Scientist: The target is a virulence protein from Bacteroidales, and the binder is a 65-residue minibinder.

Target sequence: MSRGIITISETDAVTMPTAPVWMMQFEIADLFGVFSCNVRKAIRAIYKNNELNEADTMRYIRQPDGISYDVYNLELVIAIAFRICSKESALFRRFIINEISTTKRETPVTLFVSCGRSNNRWYS

Starting binder: QFYLTKEEISNMGSRPIKKELYDSKEAFFNEYVDDILDGFHLSKKNRKKLVKFLRKRFDKQYDKQ

This is the structural model for those sequences.
Amino acid sequence: MSRGIITISETDAVTMPTAPVWMMQFEIADLFGVFSCNVRKAIRAIYKNNELNEADTMRYIRQPDGISYDVYNLELVIAIAFRICSKESALFRRFIINEISTTKRETPVTLFVSCGRSNNRWYS
Amino acid sequence: QFYLTKEEISNMGSRPIKKELYDSKEAFFNEYVDDILDGFHLSKKNRKKLVKFLRKRFDKQYDKQ
């Protein structure tokens, strides 16, 4: 089964895969330009603090030759990005925030109109 | 020789090689291997097999620089 792998090009372009994201520890380390040990520490902290559920965000892959490894989904990769200080993690966080910001969501429009505290908007 | 997918194999050791960060080719290789294999659950036998594979790929990348 094909696994989705996120990469960042030398021109700082984030490439999202077409397959569902399932990345190994070293693939995440390569994405964020850090050593695997930094990724492992972030993963341990996320699970220790119950920020994400291990059963929902990790899969254990066992090969017939006795080689096995863990893969982590997009939600965990995003959580790791917020714990790592690197150029690549900052680019990825910005990319994700931008993708979320352009996604339309249903909101109660009448509620926002009647909450006319537009003077608290320091924007637009 | 490995049951890893073609894509998984192609992703191994894809990081840029920065020769100036290490005292020697062997020191660099050892760090490269340890970093990649940190997330695997391996027997000594399977570790040796993967190290041999990674050596071949590393040598090709290192010699191109």

What does the site look like?

Colleague: It spans target helices bearing F26, D30, S36 and R40, and strands bearing I67, S68 and Y69. All structures and outcomes here are computed predictions, with no binding measured.

Scientist: Is the binder's R15I+L50F variant predicted to bind worse than the start?

Colleague: Yes, worse, so the start remains the current lead. Binder loop residue R15 forms a salt bridge with target D30, which isoleucine cannot do, while binder L50 only grazes target I67. The variant cannot be placed reliably, so blaming the lost charge is a guess.

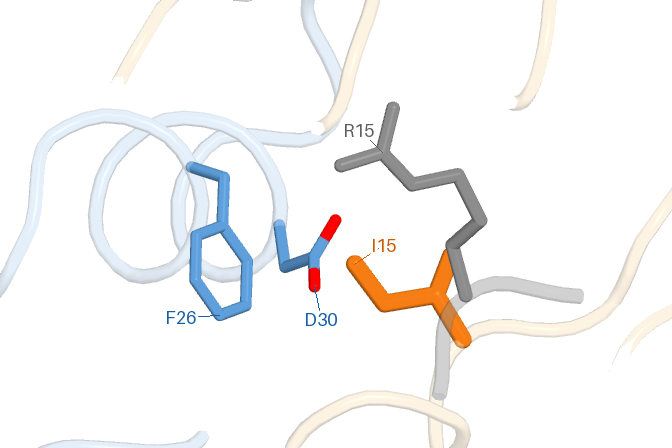
R15I overlaid on the earlier pose near target F26 and D30, with the old side chain gray, the new orange and target residues blue. The close-ups each come from a single predicted structure, whose polar contacts are dashed; the description keeps to bonds found in a majority of the models.

Scientist: A labmate expects Q1N+L4P+N46Q to bind more poorly than the current lead. Is that so?

Colleague: Yes, the prediction agrees. Binder Q1 has no steady contact, but L4 rests against target Y69, and N46, in the third helix, hydrogen-bonds to the backbone of target D65. A longer glutamine might spoil that bond, though the variant's pose is too uncertain to tell.

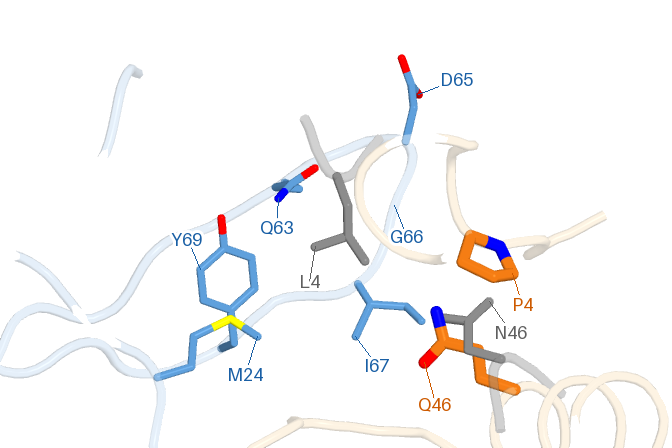
N46Q and L4P with target Q63, D65, I67 and Y69.

Scientist: How would F2D+N11V change the interaction?

Colleague: It is predicted to weaken it. Binder loop residue F2 lies against target I67, while N11, in the first helix, skims the site. No dependable pose emerges, but a charged aspartate is plausibly a poor partner for isoleucine.

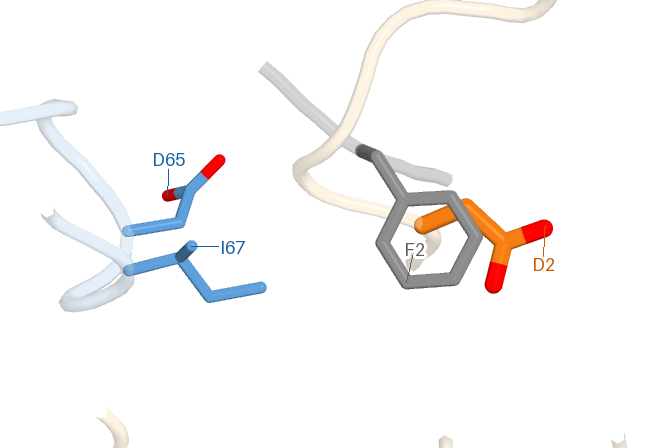
F2D with target D65 and I67.

Scientist: Would I regret ordering N11K+F40Y?

Colleague: Probably; predicted binding gets worse. Binder loop residue F40 nestles among target M24, F26, I67 and Y69, where an added hydroxyl may fit badly. With no trustworthy pose, I cannot separate that from the new lysine's effect.

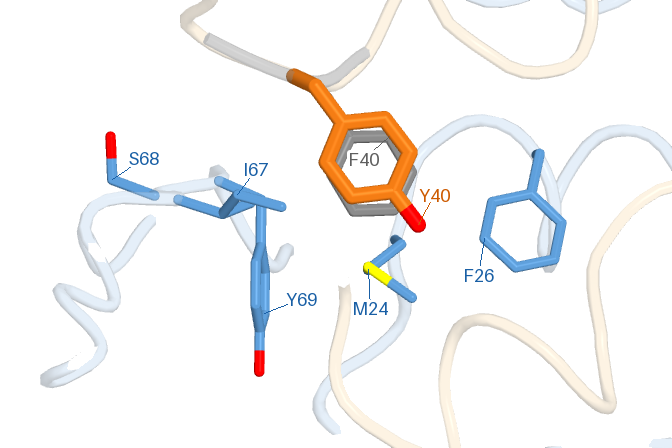
F40Y with target M24, F26, I67 and Y69.

Scientist: Is Q1N+K6L+E8D expected to bind worse?

Colleague: No, it is predicted to bind better, and becomes the current lead. In the binder's first helix, L6 meets target I67, whereas lysine had no steady partner. The shorter D8 gives up glutamate's salt bridge to target R3 and hydrogen bond to Y69, and binder N1 only brushes the target. Binder F2 gains target R3, W22 and I61, although binder R15 and D35 lose contacts. The new nonpolar packing may outweigh the polar losses.

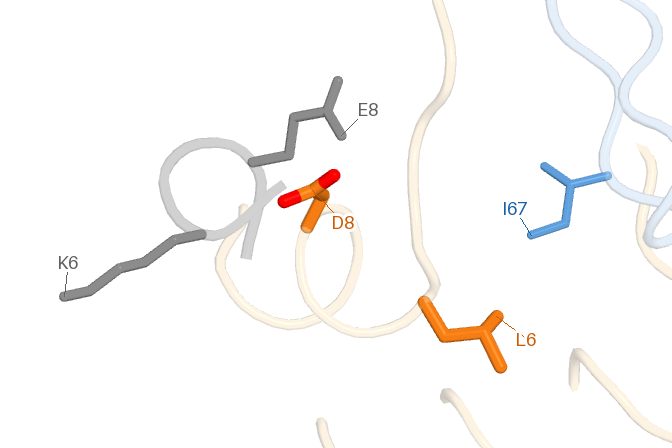
E8D and K6L near target I67, with the old binder overlaid on the new pose.

Scientist: Is my labmate justified in expecting poorer binding from A27E+H41Y?

Colleague: No, modelled binding is stronger, and both replacements carry forward. Binder loop residue Y41 keeps histidine's backbone pairing with target S68, and adds packing on Y69 and a hydrogen bond to D70. Binder position 27 makes no steady contact either way, so tyrosine's reach is the likelier explanation.

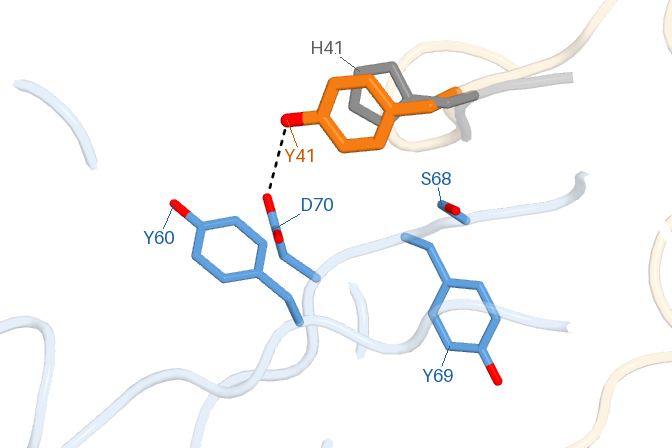
H41Y with target Y60, S68, Y69 and D70.

Scientist: What would R15Y+L42Q do to the interaction?

Colleague: It is predicted to weaken it greatly. In the current lead, binder R15 again forms a salt bridge with target D30, whereas tyrosine finds no steady partner. Binder loop residue L42 covers target I67, which glutamine hardly reaches. Losing a charge pair and a nonpolar contact together could explain the drop.

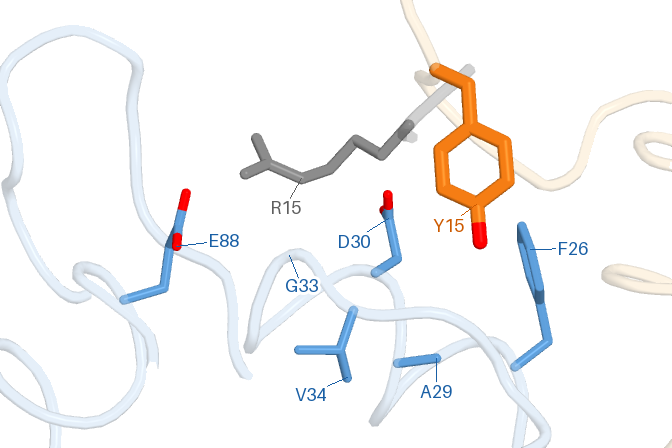
R15Y with target F26, A29 and D30.

Scientist: Is N1L+G13R+D38Y an order I'd regret?

Colleague: Probably; computed binding is worse. Binder L1 loses the hydrogen bonds N1 now makes to target M1 and R3. In the second helix, Y38 still touches target Q25 and R40, but without aspartate's hydrogen bond and salt bridge. Binder R13 gains packing on target D30 and G33, apparently too little to compensate, though a shifted pose clouds the comparison.

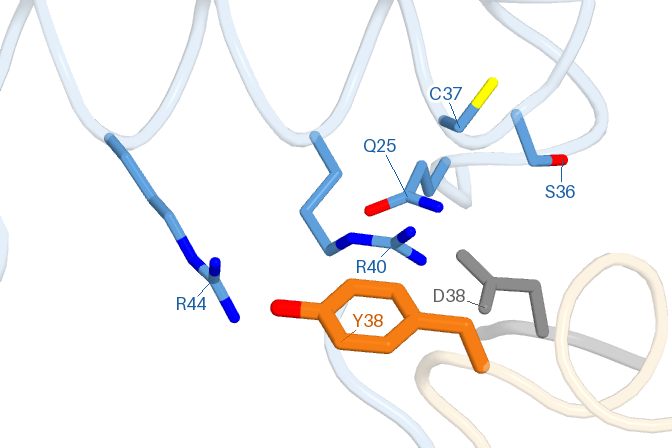
D38Y with target Q25, S36 and R40.

Scientist: Should I expect L4H+F40K to bind worse?

Colleague: Yes, the prediction is far worse. Binder L4 and F40 both lean on target Y69, and F40 also meets target M24 and I67. The variant has no reliable placement, but burying lysine's charge there would presumably be costly.

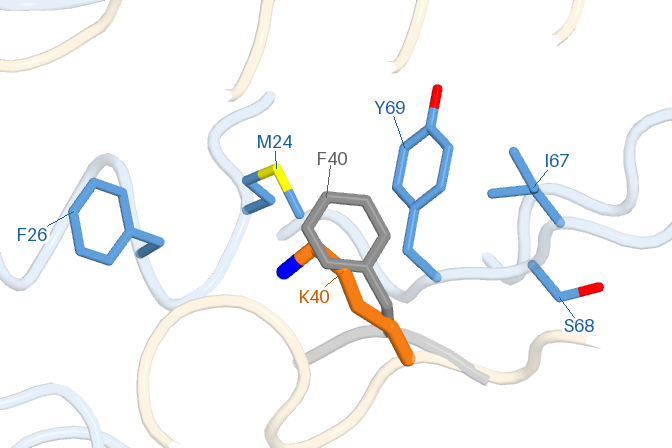
F40K overlaid on the earlier pose near target M24, F26, I67 and Y69.

Scientist: My labmate expects N1Q+Y41H to bind more poorly. What is your opinion?

Colleague: The prediction supports your labmate. Both replacements restore starting residues. Binder Q1 loses the hydrogen bonds to target M1 and R3, while H41 holds target S68 but loses Y69 and D70. That fits a benefit from tyrosine, though this trial does not isolate it.

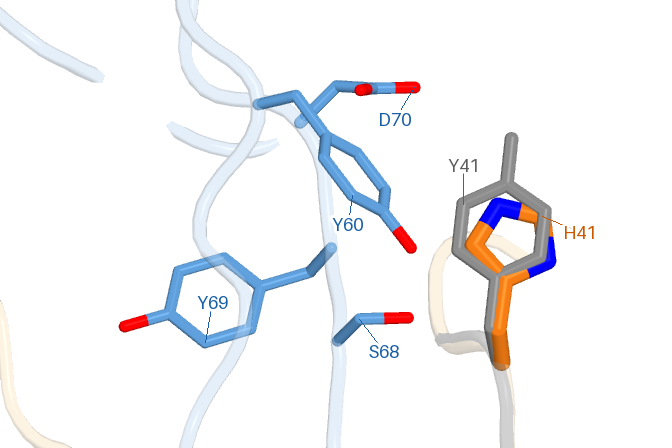
Y41H with target S68, Y69 and D70.

Scientist: How would F2L+I36A affect the interaction?

Colleague: It would weaken it, by the prediction. Binder L2 keeps target R3 and Y69 but loses phenylalanine's packing on M1, W22 and I61. In the second helix, A36 scarcely reaches target F26, which isoleucine presses against. Both smaller side chains probably leave nonpolar surface uncovered.

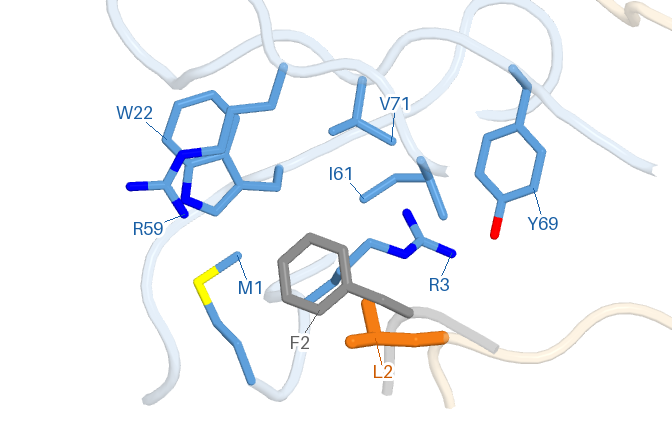
F2L with target M1, R3, W22 and I61.

Scientist: Would I be sorry to order D35W+D38E?

Colleague: Probably; predicted binding falls sharply. In the binder's second helix, D35 touches target F35 and hydrogen-bonds to the backbone of S36. Tryptophan loses both and lies against target F26 and D30, though its own backbone still bonds to S36. Binder E38 retains the salt bridge to target R40 but loses the bond to Q25. Short aspartates seem to suit this polar patch.

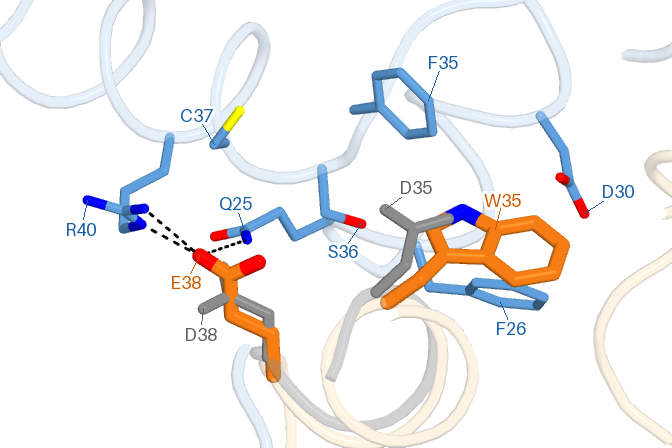
D35W and D38E with target Q25, F26, S36 and R40.

Scientist: Is F2Y+G39Q predicted to bind worse?

Colleague: Yes, worse. Binder Y2 holds none of phenylalanine's contacts steadily. Q39, in the second helix, adds hydrogen bonds to target F26 and S36 that glycine lacks, but nearby binder D35 loses its backbone bond to S36 and packing on F35, gaining a salt bridge to target R40. The new contacts may come at the expense of better ones.

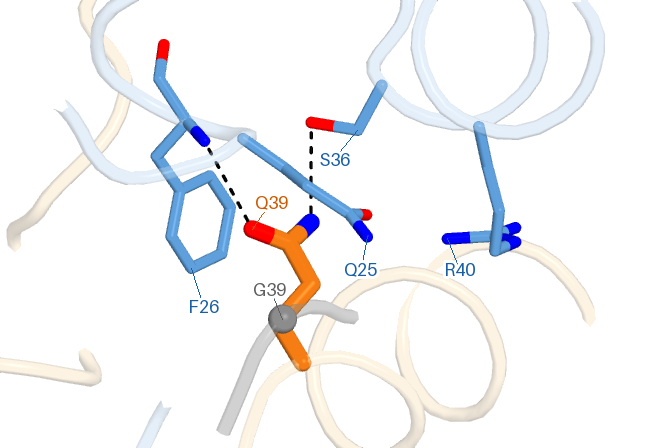
G39Q with target Q25, F26, S36 and R40.

Scientist: Is it true, as my labmate expects, that L6M+L42A binds more poorly?

Colleague: Yes, much more poorly in the prediction. Binder position 6 only grazes target I67 in both designs, whereas A42 loses leucine's close contact with it. The pose shifts and binder F2 loses packing, suggesting that L42 helps seat the binder.

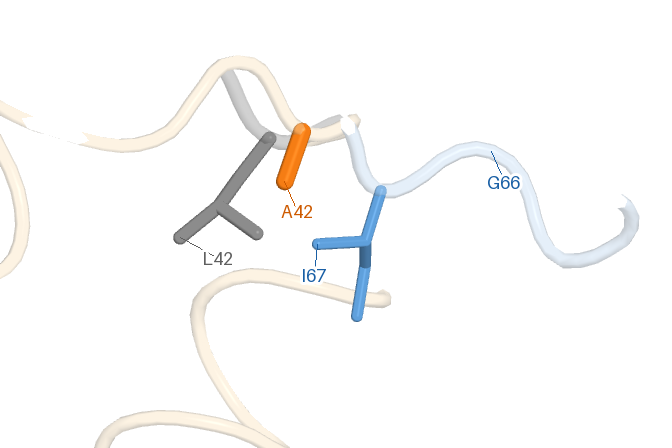
L42A with target G66 and I67.

Scientist: How would Y3L+F40L change things?

Colleague: The modelled interaction weakens. Binder loop residue L3 keeps target Q63 but loses tyrosine's contact with P64 and hydrogen bond to D65. Binder L40 merely skims target M24 and Y69, which phenylalanine packs against. Being nonpolar may not suffice without the ring's size and shape.

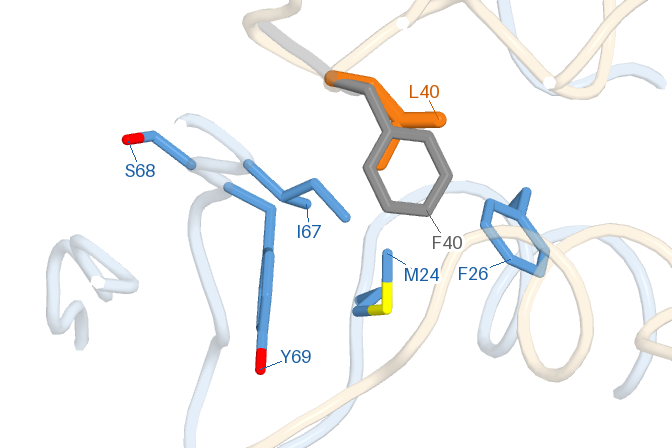
F40L with target M24, F26, I67 and Y69.

Scientist: Would I regret ordering L4P+S14N?

Colleague: No, predicted binding improves greatly, making this the current lead. Both sit in binder loops. P4 keeps leucine's backbone hydrogen bond to target Q63 but leaves Y69, and N14 makes a backbone hydrogen bond to target D30, which serine only brushes. Binder Y3 gains target I61 and binder F40 gains target F26, while binder F2 loses packing. Proline may stiffen the loop usefully, but it also appears in the unfavorable Q1N+L4P+N46Q trial, so it cannot take the credit alone.

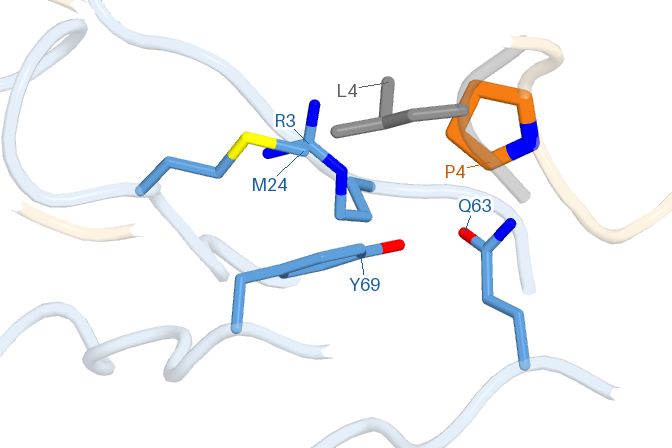
L4P with target R3, M24, Q63 and Y69.

Scientist: Which design is best overall?

Colleague: That one, predicted to bind far better than the start. It carries Q1N+L4P+K6L+E8D+S14N+A27E+H41Y.

Final binder: NFYPTLEDISNMGNRPIKKELYDSKEEFFNEYVDDILDGFYLSKKNRKKLVKFLRKRFDKQYDKQ

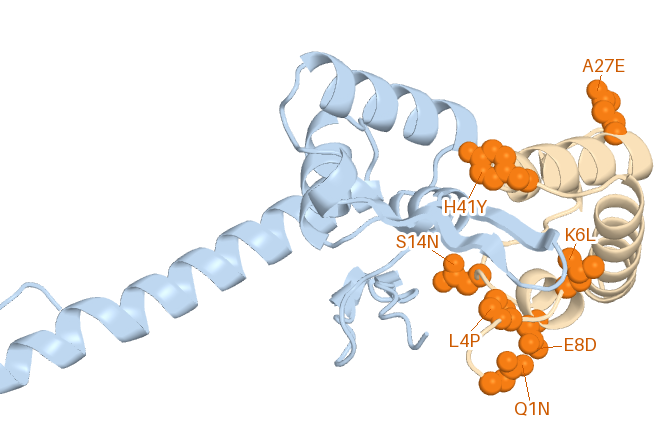
The final complex, with the target pale blue, the binder pale orange and side chains that differ from the start as orange spheres.

Scientist: So what does this target want from a binder?

Colleague: The replacements come in groups, so individual preferences are inferences. The predictions favor a nonpolar center: binder F40 against target M24, F26 and Y69, binder M12 and I36 on target F26, and binder L6, I9 and L42 around target I67. They also favor tyrosines at binder position 3, along target I61, Q63 and P64, and at 41, pairing with target S68 and reaching D70.

Around that center they favor matched polar groups: binder N14 and R15 at target D30, and short aspartates at binder 35 and 38 for target S36, Q25 and R40. Binder P4 is favored alongside N14. The predictions argue against shrinking binder F40 or L42, making either more polar, or trading binder R15, D35 and D38 for bulky aromatics.